Designing a minibinder against a Mycobacteriales thioesterase domain

The target is a thioesterase domain-containing protein from Mycobacteriales, and the sequence here may be just one domain of it. The site is a patch of strands and loops that mixes nonpolar, polar and charged side chains. A 74-residue minibinder meets it with its second and third helices and the loop between them.

Target sequence: MTDPIAVTDAERRLFDDGGRRTDSGYVVSVPVRWSDMDVYQHINHARMVTLLEEARIPWLFYDDKPTVLLRKGCLVADLHVKYQGQIRHDESPISVTMHVERLRAVDFTVGYEVRPRGADLDSKPAVVASTQLVSFDIDTQRPRRMTAEEKAYLASFQRS

Starting binder: NEPVNYTKEELEAIFEELAKEPPSEYYPAMKKVFQKDAEFILEEQAKPGGPGFSLDEVKAIFKVAIRYGIMLAQ

All structures and outcomes here are computed, so treat them as plausible estimates rather than measurements. Each mutant is made from and compared with the incumbent, the best design so far. Edited residues always belong to the binder.

The first mutant changes Asp56 to Pro in helix 3, where the aspartate forms salt bridges with target Arg102 and Arg104. It ranks about level with the start and is not kept. Proline simply rests against Arg104, suggesting that those bridges add little.

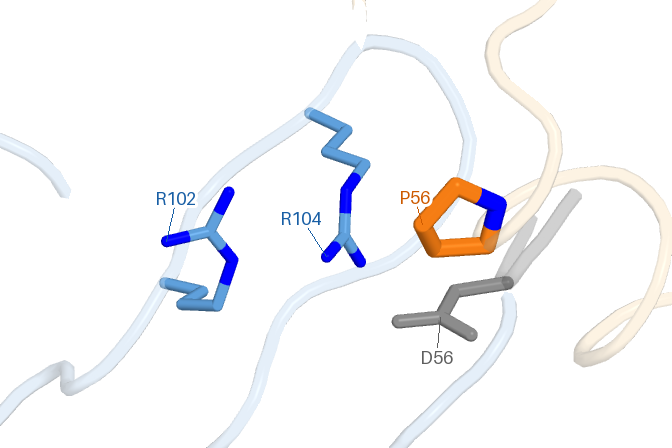
Asp56 to Pro beside Arg102 and Arg104, with the old side chain gray, the new one orange and target residues blue. The close-ups each come from a single predicted structure, whose polar contacts are dashed; the discussion ignores those that don't recur across predictions.

Further along helix 3, Lys63 to Asn replaces a residue that touches target Ala77 and pairs with Asp78. The mutant ranks lower and is dropped. It has no reliable docked arrangement, so I can only guess that asparagine lacks the necessary reach or charge.

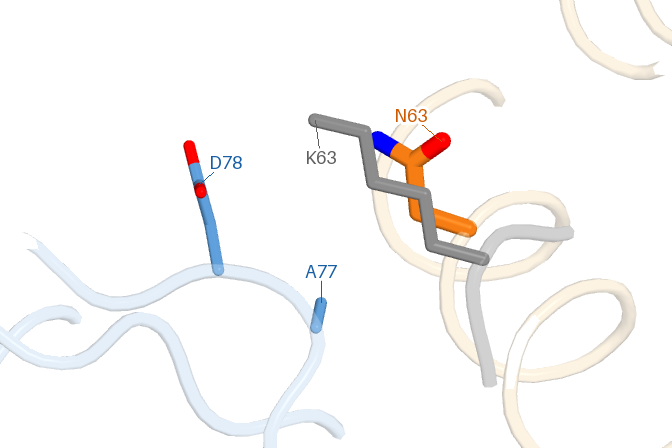
Lys63 to Asn near target Ala77 and Asp78.

Ala60 to Arg enlarges a helix 3 residue lying against target Gln132. This underperforms in silico, and the binder cannot be placed confidently. There may be too little room for arginine, and alanine stays.

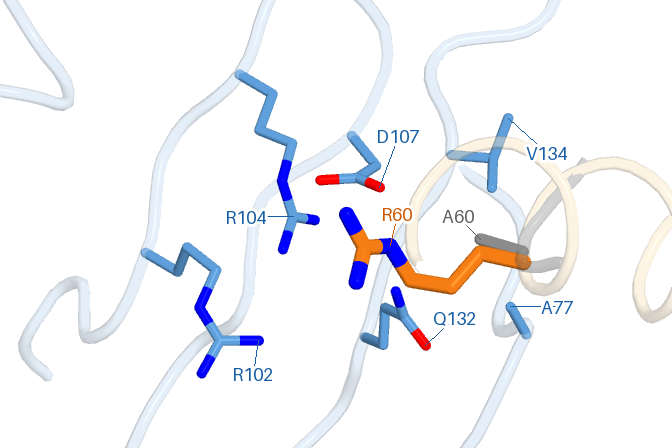
Ala60 to Arg, overlaid on the earlier pose, among target Ala77, Arg102, Arg104, Asp107, Gln132 and Val134.

In helix 2, Glu44 to Leu removes a salt bridge to target Arg145. The mutant is predicted to bind more weakly and is discarded. Its placement is uncertain, but a bulky, greasy group is probably a poor substitute for the only acid paired with that arginine.

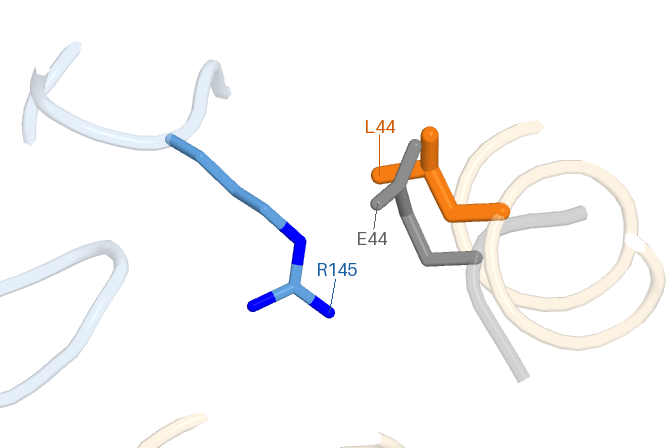
Glu44 to Leu beside target Arg145.

Phe40 to Trp alters the helix 2 ring that sits on target Val106 and Pro143. It ranks higher and becomes the incumbent. Tryptophan lies along target Arg142, Pro143 and Arg144 and hydrogen bonds to the Pro143 backbone. Its broader ring and NH donor plausibly help in this background.

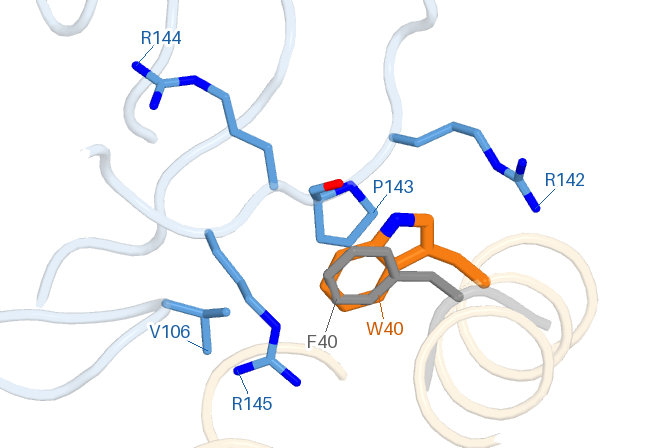
Phe40 to Trp against target Val106 and Arg142 through Arg145.

The next mutant combines Pro22 to Tyr, in a loop without lasting target contact, with Trp40 to Phe, at the ring bonded to target Pro143. It underperforms in silico, so neither is kept. Tyr22 makes no lasting contact either, while Phe40 touches target Val106, Pro143 and Arg144 without the hydrogen bond. Either edit could be responsible.

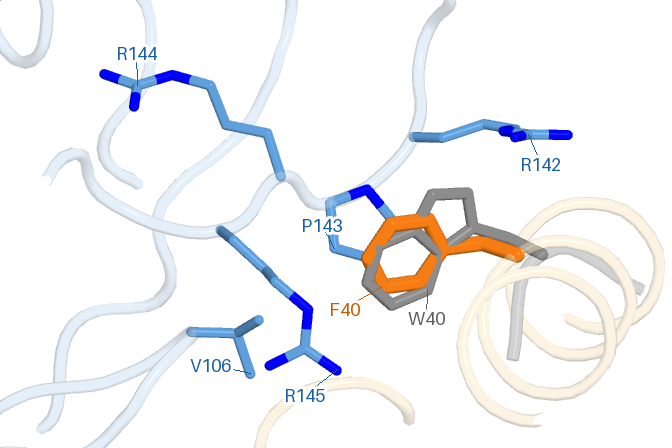
Trp40 to Phe against target Val106 and Arg142 through Arg145.

Ser54 to Ala changes a loop residue that grazes target Arg104. The ranking is essentially unchanged, and the incumbent stands. Alanine also only brushes the arginine, so the hydroxyl seems dispensable.

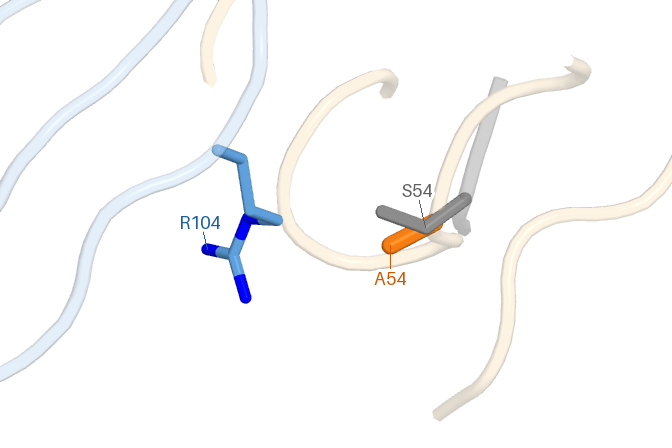
Ser54 to Ala beside target Arg104.

Lys36 to Glu comes with Pro51 to Glu. The helix 2 lysine hydrogen bonds to the backbone of target Gln141, and the loop proline leans on target Arg145. The pair is predicted to bind more weakly and is dropped. Glu36 loses steady contact, while Glu51 makes a backbone hydrogen bond with Arg145 but no salt bridge. Losing either lysine's donor or proline's rigidity might explain it.

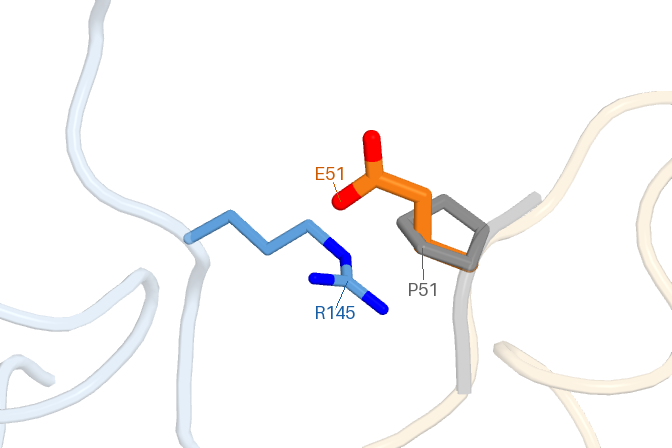
Pro51 to Glu beside target Arg145.

Ala60 to His and Arg67 to Val both alter helix 3, where the alanine now touches target Asp107 and the arginine hydrogen bonds to the backbone of target Val76. This mutant ranks far lower and is rejected. With no trustworthy complex to inspect, crowding by histidine and valine's lack of a side-chain donor are both candidate causes.

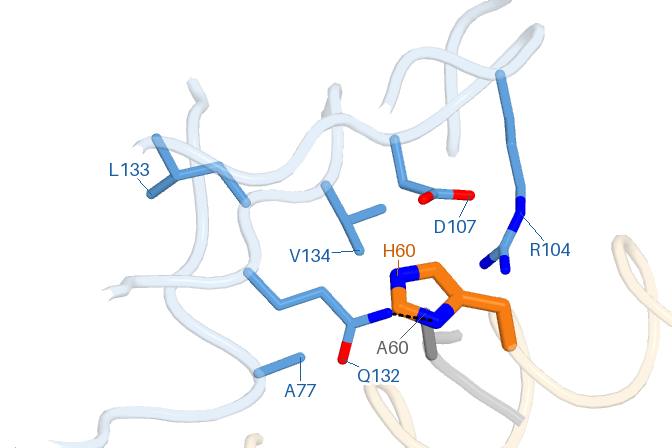
Ala60 to His among target Ala77, Arg104, Asp107 and Gln132 through Val134.

Gly50 to Glu adds a side chain at a loop position with no persistent target contact. It outperforms the incumbent in silico and replaces it. Glu50 lies against target Arg145 and forms a salt bridge, joining binder Glu44 there. Better charge pairing is the likely benefit, although contacts shift elsewhere too.

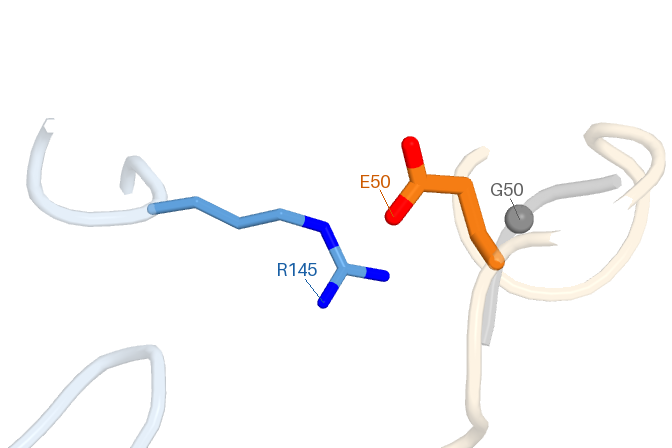
Gly50 to Glu beside target Arg145.

Glu44 to Ala then removes the original salt bridge to target Arg145. Predicted binding is about the same, and Glu44 stays. Ala44 makes a backbone hydrogen bond with the arginine, and a small residue may be tolerable because Glu50 now supplies the charge.

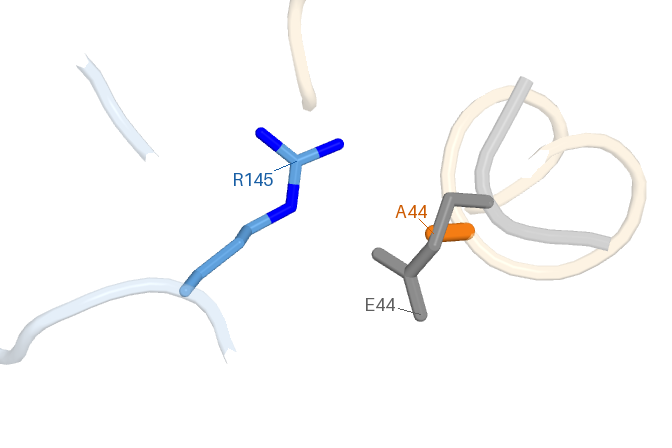
Glu44 to Ala beside target Arg145.

Asp37 to Ser changes a helix 2 residue resting on target Pro143. The mutant ranks higher and is carried forward. Serine keeps that contact, binder Lys36 gains a hydrogen bond to target Gln141, and binder Tyr68 settles against target Phe136 and Ile138, though some loop contacts with target Arg145 go. A small neutral group may suit the nonpolar proline better than a carboxylate, which is costly to strip of water.

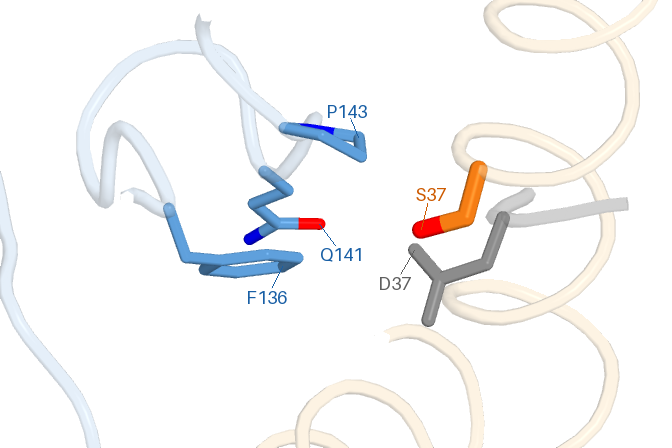
Asp37 to Ser near target Phe136, Gln141 and Pro143.

Lys36 to Arg and Glu44 to Val replace the partners of target Gln141 and Arg145, respectively. Together they underperform in silico and are set aside. Arg36 still hydrogen bonds to Gln141, whereas Val44 hardly reaches Arg145. I suspect valine, which is nonpolar and fits helices less well than alanine, but the edits are not separated.

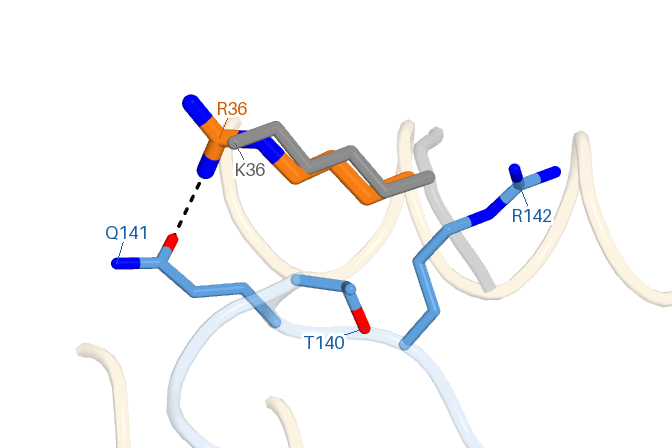
Lys36 to Arg near target Thr140, Gln141 and Arg142.

Glu44 to Arg reverses the charge paired with target Arg145. The mutant is predicted to bind more weakly, so glutamate remains. The two arginines sit close together and probably repel, and binder Glu57 also loses its hydrogen bonds to the backbone of target Ala105 and Val106.

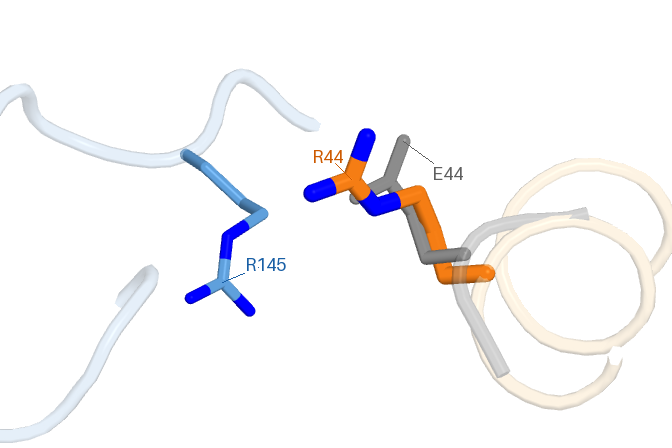
Glu44 to Arg beside target Arg145.

Tyr6 to Phe, in a loop with no stable target contact, is paired with Ser54 to Ala, at the fringe of target Arg104. This ranks higher, and both edits enter the incumbent. Ala54 now packs against Arg104 and binder Glu57 touches target Asp107, while Phe6 remains uninvolved. Since Ser54 to Ala alone is neutral in an earlier background, neither edit can take sole credit, and the contacts do not fully explain the gain.

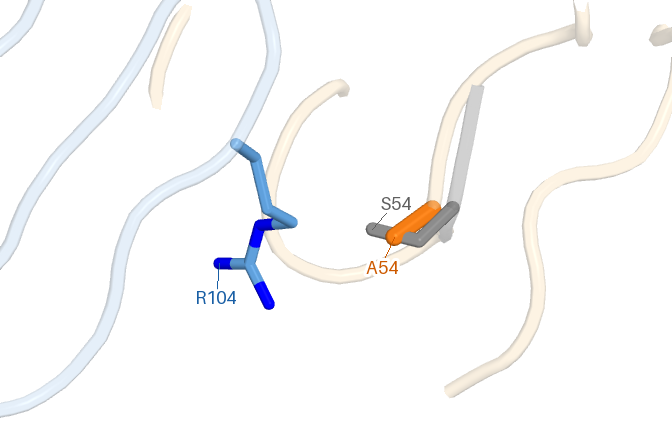
Ser54 to Ala next to target Arg104.

Lys36 to Glu is now combined with Trp40 to Val. The lysine hydrogen bonds to target Gln141, and the tryptophan covers target Val106, Arg142, Pro143 and Arg145. The mutant underperforms by a wide margin in silico and is discarded. Glu36 switches to a salt bridge with Arg142, while Val40 reaches only Arg142 and Pro143 and loses the backbone hydrogen bond. New charge pairing apparently cannot make up for the lost packing and hydrogen bonds.

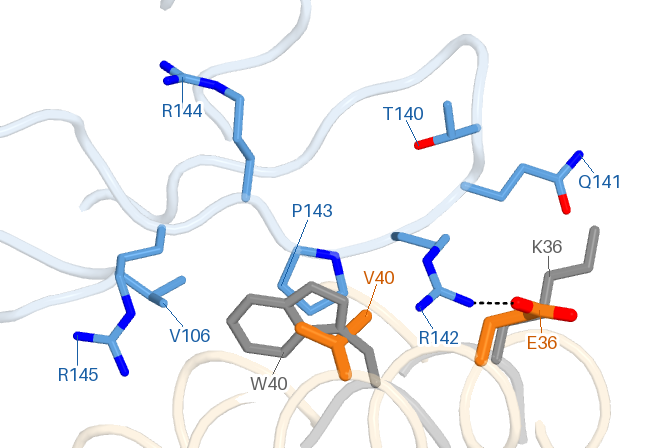
Trp40 to Val and Lys36 to Glu near target Val106 and Thr140 through Arg145.

Trp40 to Phe, this time alone, replaces that same ring and its bond to target Pro143. It ranks about even with the incumbent, which keeps tryptophan. Phenylalanine spans target Val106 and Arg142 through Arg145, suggesting that aromatic coverage matters more than the hydrogen bond in this background.

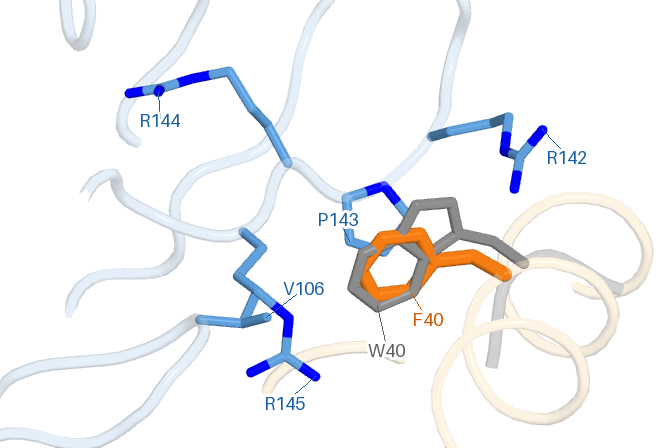
Trp40 to Phe beside target Val106 and Arg142 through Arg145.

The best design overall carries Tyr6 to Phe, Asp37 to Ser, Phe40 to Trp, Gly50 to Glu and Ser54 to Ala. It ranks far higher than the start, and its interface is predicted with confidence.

Final binder: NEPVNFTKEELEAIFEELAKEPPSEYYPAMKKVFQKSAEWILEEQAKPGEPGFALDEVKAIFKVAIRYGIMLAQ

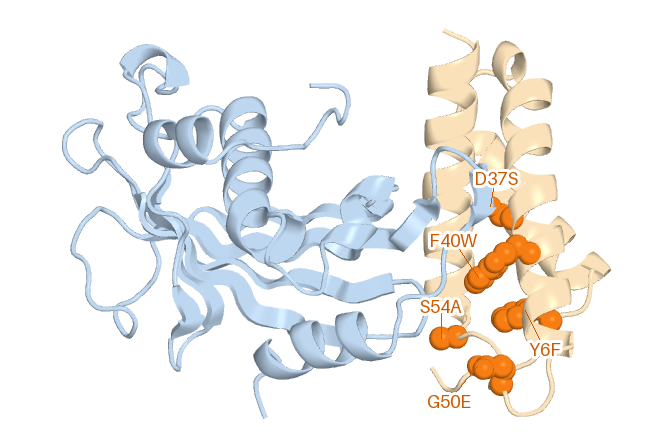
The final complex, with the target pale blue, the binder pale orange and the changed side chains as orange spheres.

For this target, the predictions favor a large aromatic at binder position 40, over target Val106 and Pro143, with a small neutral residue at 37. They also favor acids facing the target's arginines, with Glu44 and Glu50 at Arg145, although alanine is tolerated at 44 once Glu50 is present. Position 60 appears best kept small, and lysine is preferred to asparagine at 63. Hydrogen bond donors at 36 and 67 look useful, though that evidence comes from paired edits.

The rest of the modelled interface is unedited, so its preferences are untested. Binder Ile61, Val64 and Tyr68 cover nonpolar target residues including Val106, Leu75, Val134 and Phe136, binder Glu57 holds the backbone of target Ala105 and Val106, and binder Glu43 pairs with target Arg142. Around that framework, the predictions argue against bulk at 60, a positive or bulky nonpolar residue at 44, and shrinking the ring at 40 while putting an acid at 36.